# Tuning a nanobody against ribosomal protein uL29

The starting design was a nanobody that set all three CDRs and some framework against the helices of large ribosomal subunit protein uL29 from Trueperaceae.

Target: MKPNEARNLNAEEIKEAVDERREELMDLRFQAAVGQASNPRRIRAAKREIARLLTIATEKEQAQ

Starting nanobody: EVQLVESGGGLVQAGGSLRLSCAASGFDFRIALMDWYRQAPGKQRVVVASIITDDNIKYSNSVKGRFTISRDNAKNTVYLQMNSLKPEDTAVYYCAADIYLPGVGVLTQYWGQGTQVTVSS

Co-folded model of the target and the binder:
């Protein structure tokens, strides 16, 4: 999801997007733990997306 | 101040059970992905259970069916119920969380000090 698109999400949509990225992060870590090929770029990307979404959620929460 | 404090470890015979607790403070517990990792002697630290919500949980194949992760948002605590313990489960168990702090700008993984679990044959 592009940064500008994330700012157009409402609070519920942000929560759903965060939960999706958390599921991806969880899956990637378990794959690495069982010796499957690790994907550190996807792990970093998921963490950055979650951080971006939570920043926007905090900004919207404070505006209310 | 972020703190994760594990408890409940100990010495137990094979086939026994233990319940680990991880008390969390200093961050928004309800929005954190919570994990249990373990590190056996001479091995690297690996994830064994993770929880986002009661409906979104994952286990490693080595513990699936024997361990149960849960969380209590009212107490800011995550648990690991360990049943049918085997000597191979002997390790230091760590609570971990991916925490977002506004000043940092990325998720940071924080760790507890660990609690020793020893399973004798």
């Amino acid at each position: 999801m592009k940064p500008n698109e994330a700012r157009n999400l409402n609070a519920e949509e942000i929560k759903e997007a965060v939960d999706e990225r958390r599921e991806e992060l969880m899956d990637l870590r378990f794959q690495a733990a069982v010796g499957q090929a690790s994907n550190p770029r996807r792990i970093r990307a998921a963490k950055r997306e979650i951080a971006r979404l939570l920043t926007i959620a905090t900004e919207k929460e404070q505006a209310q | 101040e972020v703190q994760l404090v594990e408890s409940g470890g100990g010495l137990v015979q094979a086939g026994g059970s233990l319940r680990l607790s991880c008390a969390a403070s200093g961050f928004d517990f309800r929005i954190a992905l919570m994990d249990w990792y373990r590190q056996a002697p001479g091995k690297q630290r690996v994830v064994v259970a993770s929880i986002i919500t009661d409906d979104n949980i994952k286990y490693s194949n080595s513990v699936k069916g024997r361990f149960t992760i849960s969380r209590d948002n009212a107490k800011n605590t995550v648990y690991l119920q360990m049943n049918s313990l085997k000597p191979e489960d002997t390790a230091v168990y760590y609570c971990a969380a991916d925490i977002y702090l506004p000043g940092v700008g990325v998720l940071t993984q924080y760790w507890g000090q660990g609690t020793q679990v020893t399973v004798s044959s």

Numbering is sequential along each chain, not by an antibody scheme. CDR2 and nearby framework covered target Met26 and Phe30, CDR1 reached target Arg22, Leu25 and Leu54, and CDR3 met target Arg29 and the stretch from Lys47 to Thr55. All structures and outcomes here were model predictions, so experiments might show otherwise.

## CDR3 and the interface margins

Trial 1 was Y59P/L107M. Binder Tyr59 grazed target Phe30, while binder Leu107 rested on target Lys47 and Ile50. With these mutations, the nanobody was predicted to grip less well. No reliable pose emerged, though proline may have strained the CDR2 backbone.

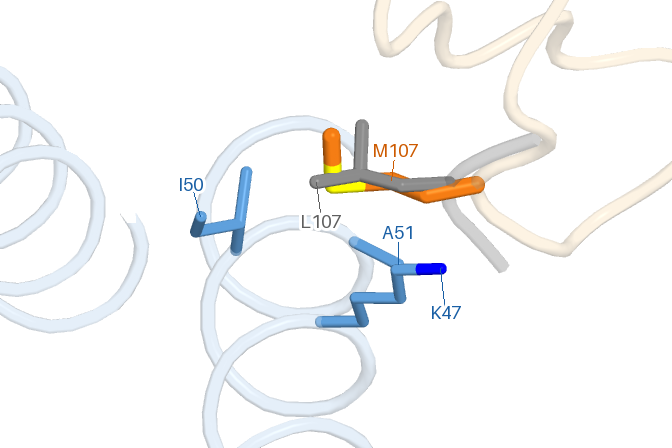
L107M beside target Lys47, Ile50 and Ala51, with the old side chain gray, the new one orange and target residues blue. Dashes in these pictures mark polar contacts in a single prediction; the text counts only contacts that most of the models share.

Trial 2, D35R/Y59M, changed binder Asp35 and Tyr59, which skimmed target Arg29 and Phe30 respectively. The computed verdict was destabilizing, so the starting design stayed. The variant could not be placed confidently; repulsion between the new arginine and target Arg29 was one possible cause.

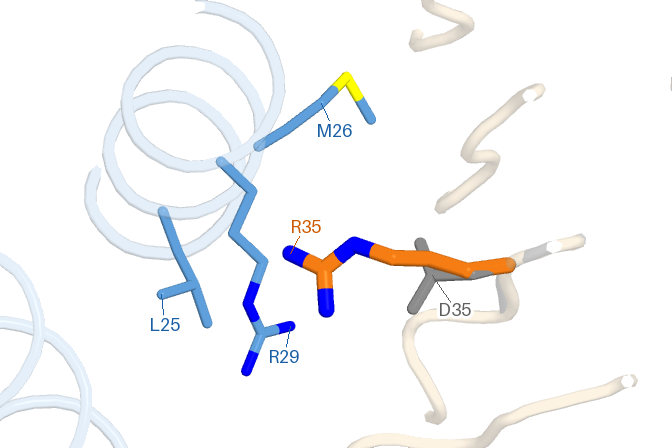
D35R overlaid on the earlier pose, with target Leu25, Met26 and Arg29.

Trial 3, Q109R, replaced a glutamine at the edge of target Arg29. Once it was in, modelled binding tightened, making this the best design so far. Binder Arg109 sat near the like-charged target Arg29, so the benefit was probably indirect: binder Asp98 gained a salt bridge to target Lys47, and binder Val106 settled against target Lys47 and Arg48. Binder Leu33 left target Leu25.

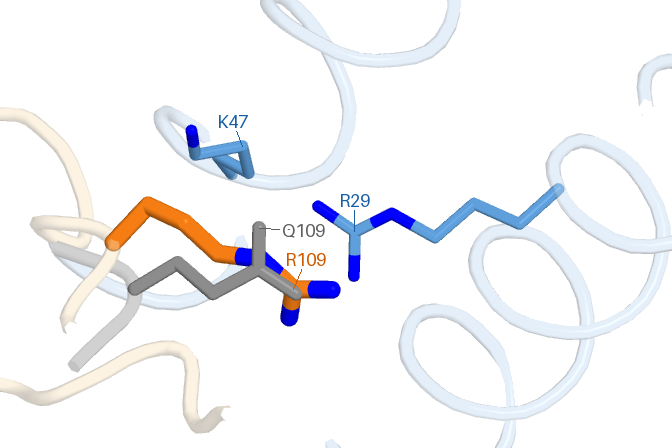
Q109R with target Arg29 and Lys47.

## Across the three loops

Trial 4, T53S, trimmed a CDR2 threonine with no lasting target contact. The variant was predicted to keep about the same affinity and was not adopted. Serine made no steady contact either, although binder Ser60 picked up target Phe30.

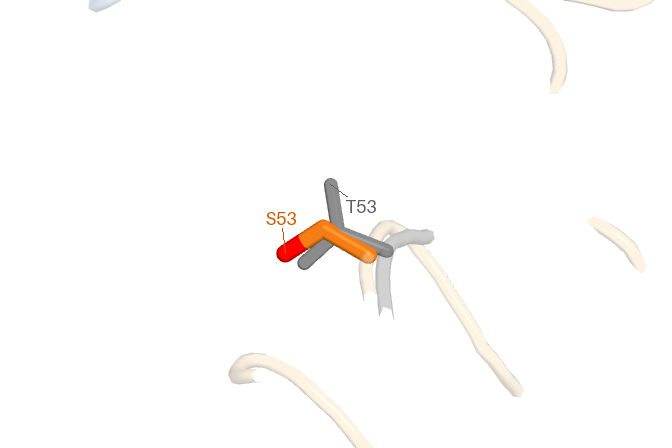
T53S, with no target residue near enough to draw.

Trial 5, L107V, shortened a leucine that lay against target Lys47, Ile50 and Ala51 and shared a backbone hydrogen bond with that lysine. The predicted outcome was no real change, so leucine stayed. Valine covered the same residues without the hydrogen bond, and gains and losses nearby apparently cancelled.

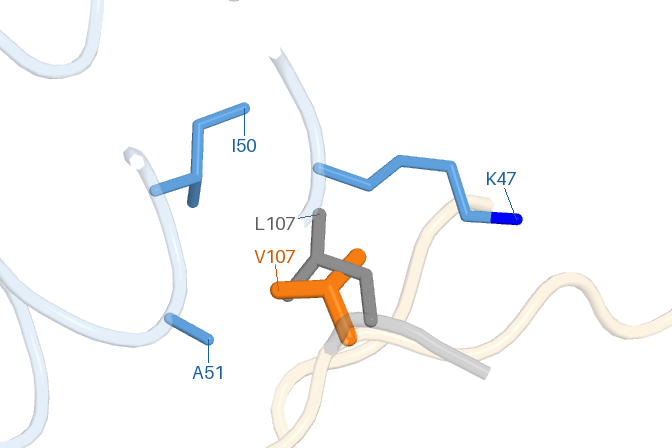
L107V against target Lys47, Ile50 and Ala51.

Trial 6 was I52R/R109D. Binder Ile52 lay across target Arg22, Glu23 and Met26, and binder Arg109 neighboured target Arg29. With this pair, the modelled grip was far worse. Salt bridges formed from binder Arg52 to target Asp19 and from binder Asp109 to target Arg29 and Lys47. They seemingly could not repay the packing lost at binder positions 52, 56 and 106, since exposed charges are already well served by water.

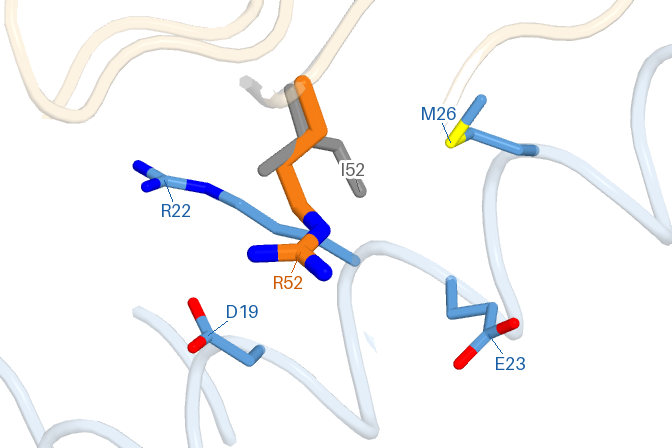
I52R among target Asp19, Arg22, Glu23 and Met26.

Trial 7 was L33G/L107V. Binder Leu33 now leaned on target Arg22, and binder Leu107 still covered target Lys47, Ile50 and Ala51. The computed verdict was stabilizing, and both mutations joined Q109R. Binder Gly33 hardly reached target Arg22, which gained a hydrogen bond to the backbone of binder Asp98. Since L107V alone had been neutral, L33G likely made the difference, perhaps by giving that arginine room.

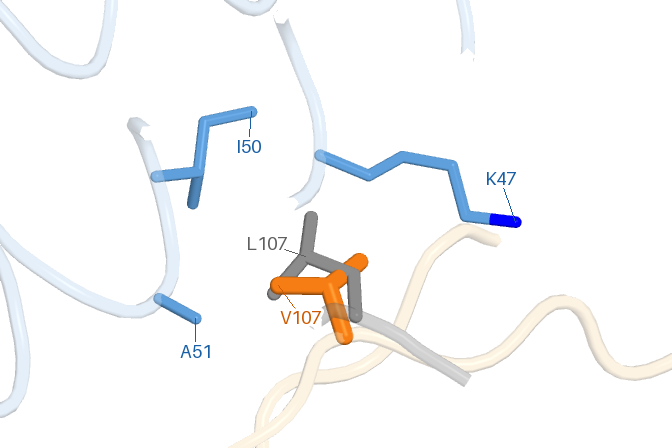
L107V facing target Lys47, Ile50 and Ala51.

## Around target Met26 and Phe30

Trial 8 was K58V/V107I. Binder Lys58 lay over target Met26 and Phe30 and formed a salt bridge with target Asp27; binder Val107 touched target Lys47, Ile50 and Ala51. Once both were replaced, predicted binding was much looser, with no trustworthy pose. Valine could not supply the salt bridge, a plausible but unisolated cause.

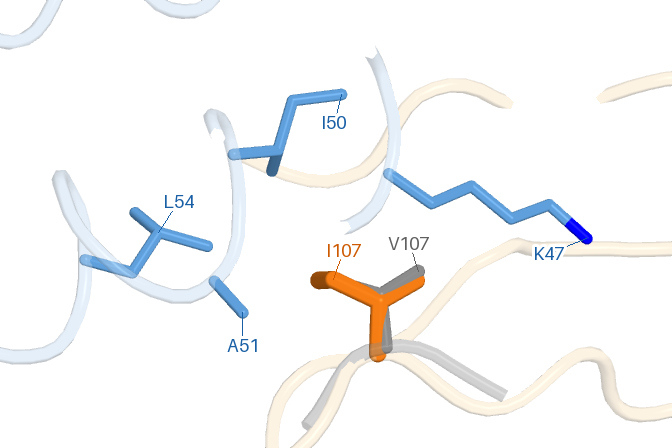
V107I with target Lys47, Ile50, Ala51 and Leu54.

Trial 9, G33Y/K58L, changed the same lysine and the glycine beside target Arg22. The variant was predicted to lose a great deal of affinity, and its placement was uncertain. Tyrosine may have crowded target Arg22, while leucine offered target Asp27 no charge.

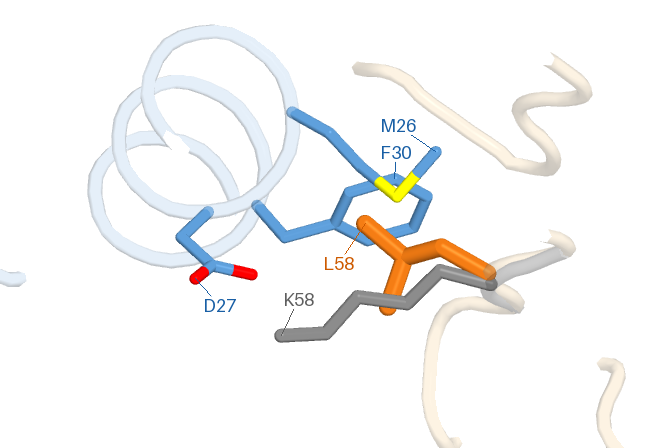
K58L overlaid on the earlier pose, with target Met26, Asp27 and Phe30.

Trial 10 was S50W/Y59S. Binder Ser50 nestled against target Met26 and Phe30, and binder Tyr59 brushed the latter. The modelled outcome was a large loss of binding. The tryptophan additionally reached target Glu23, but binder Lys58 came off target Met26, suggesting that the big ring had crowded its neighbour.

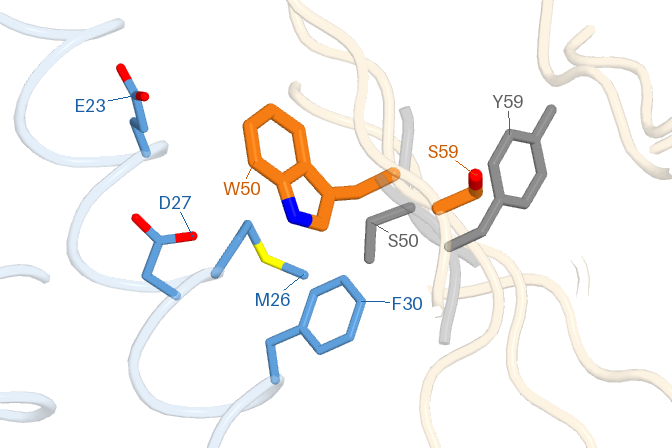
S50W/Y59S near target Glu23, Met26, Asp27 and Phe30.

## Around target Arg22, Arg29 and Thr55

Trial 11 was A32S/Y100F. Binder Ala32 grazed target Arg22, while binder Tyr100 sat on target Ala51 and Leu54 and hydrogen-bonded to target Thr55. With these mutations, the predicted grip improved, giving a new best design so far. Binder Ser32 stayed peripheral, and the phenylalanine kept the ring contacts while packing against target Thr55. That patch may have preferred a plain ring to a hydroxyl that must shed water, though neither mutation was tried alone.

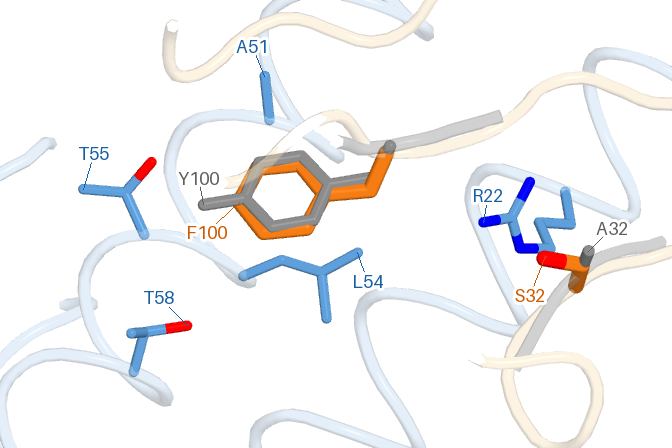
A32S/Y100F with target Arg22, Ala51, Leu54, Thr55 and Thr58.

Trial 12 was G33D/N56L. Binder Gly33 bordered target Arg22, and binder Asn56 touched and hydrogen-bonded to target Glu23. The computed verdict was strongly destabilizing. The aspartate formed a salt bridge with target Arg22, which lost its backbone bond to binder Asp98, and the leucine kept only the packing. Losing those hydrogen bonds probably outweighed the new charge pair.

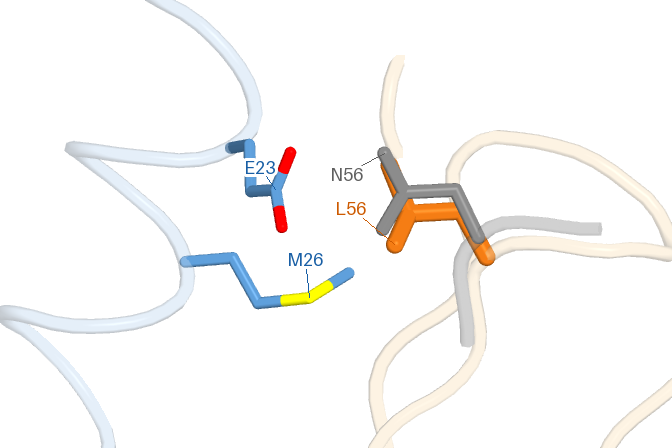
N56L beside target Glu23 and Met26.

Trial 13 was D98E/R109Q. Binder Asp98 held target Arg22 through its backbone and target Arg29 through a salt bridge, and binder Arg109 now rested on the latter too. Once both were changed, modelled binding loosened sharply. Glutamate kept the bridge but not the backbone bond, and glutamine scarcely reached target Arg29. Either loss could have mattered.

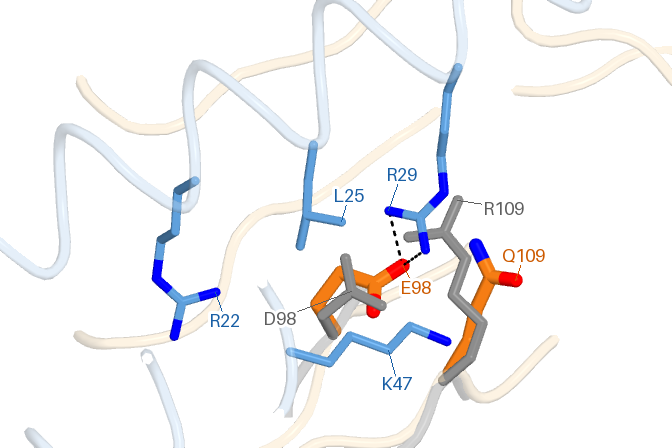
D98E/R109Q with target Arg22, Leu25, Arg29 and Lys47.

## The CDR2 face

Trial 14, K58R, swapped the lysine spanning target Met26, Asp27 and Phe30. The variant was expected to retain about the same affinity, and lysine stayed. Arginine preserved both packing and salt bridge, suggesting that either long, positive side chain suited the site.

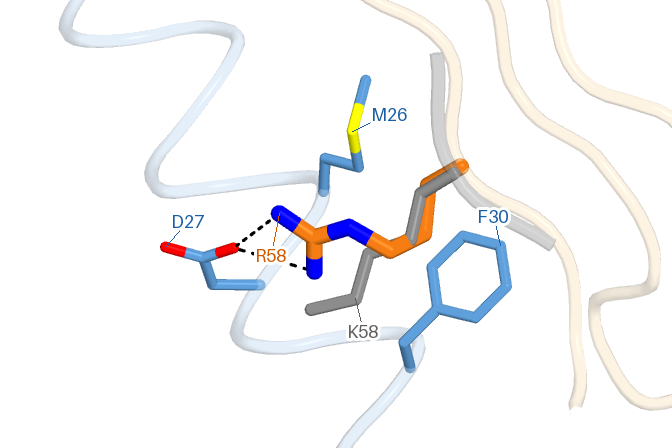
K58R over target Met26, Asp27 and Phe30.

Trial 15, K58F/Y59W, replaced that lysine and the tyrosine skirting target Phe30. The predicted outcome was a large loss of binding. Phenylalanine kept the packing without the salt bridge, the pose moved, and binder Ile52 left target Met26. Aromatic bulk was apparently no substitute for charge.

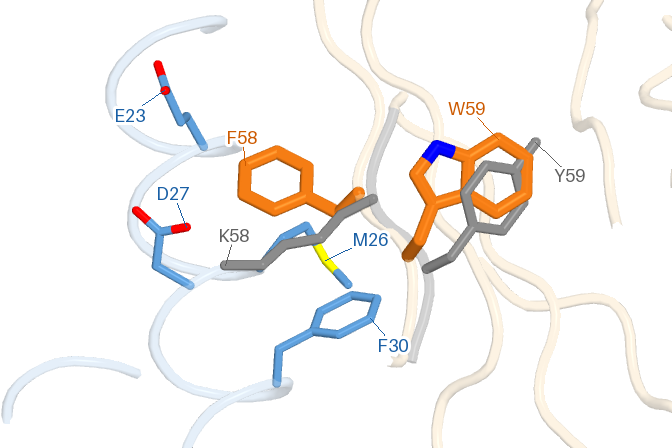
K58F/Y59W with target Glu23, Met26, Asp27 and Phe30.

Trial 16, I52V/K58V, shortened the same lysine and the isoleucine on target Arg22, Glu23 and Met26. With both valines, the computed grip was far weaker. Binder Val52 traded target Glu23 for Asp19, and binder Val58 still touched target Met26 and Phe30. The missing salt bridge was again a suspect, although it was never removed by a lone mutation.

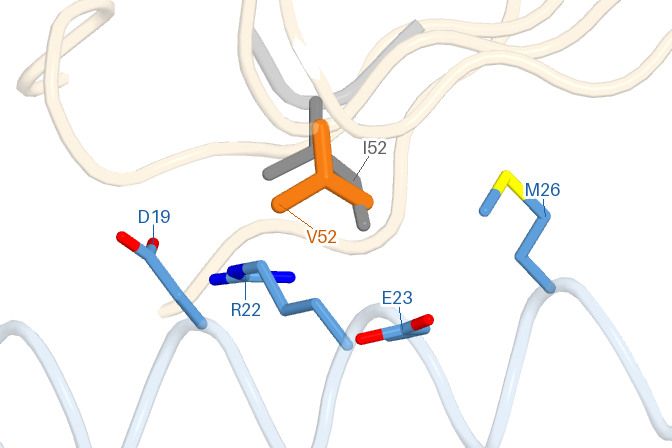
I52V among target Asp19, Arg22, Glu23 and Met26.

Trial 17, S50L/V107F, enlarged the serine on target Met26 and Phe30 and the valine on target Lys47, Ile50 and Ala51. The modelled verdict was heavily destabilizing. Phenylalanine kept the valine's partners, but leucine lost target Phe30, and binder Asp98 lost its bond to target Arg22. Either site may have been overfilled.

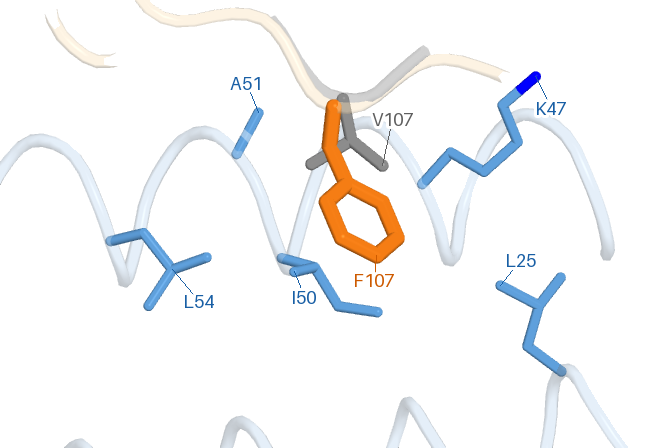
V107F with target Leu25, Lys47, Ile50, Ala51 and Leu54.

## The interface as a whole

The overall best came from trial 11 and carried A32S/L33G/Y100F/L107V/Q109R. It was predicted to bind far better than the start, with moderate confidence in its interface.

Final nanobody: EVQLVESGGGLVQAGGSLRLSCAASGFDFRISGMDWYRQAPGKQRVVVASIITDDNIKYSNSVKGRFTISRDNAKNTVYLQMNSLKPEDTAVYYCAADIFLPGVGVVTRYWGQGTQVTVSS

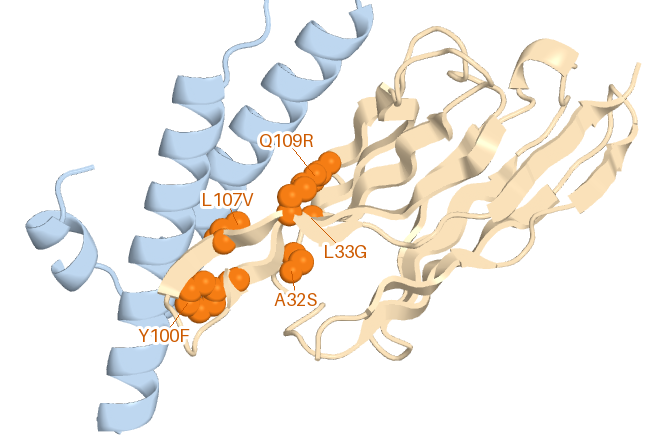
The final complex, with the target pale blue, the binder pale orange and side chains that differ from the start as orange spheres.

In CDR2, the predictions favored covering target Met26 and its neighbours with small binder Ser50, aliphatic Ile52, and a lysine or arginine at 58 that also reached target Asp27. Binder Asn56 supplied a polar partner for target Glu23. Near target Arg22, they favored glycine at binder position 33, with backbone hydrogen bonds from binder Ile31 and Asp98, the latter also pairing with target Arg29.

Elsewhere in CDR3, they favored arginine at 109 despite the nearby like charge, with an aromatic ring at 100 and valine or leucine at 107 against the target's Lys47 to Thr55 stretch. The things to avoid, inferred from paired mutations, were bulk at binder positions 33 and 50, an uncharged residue at 58, and new salt bridges bought with existing packing or hydrogen bonds.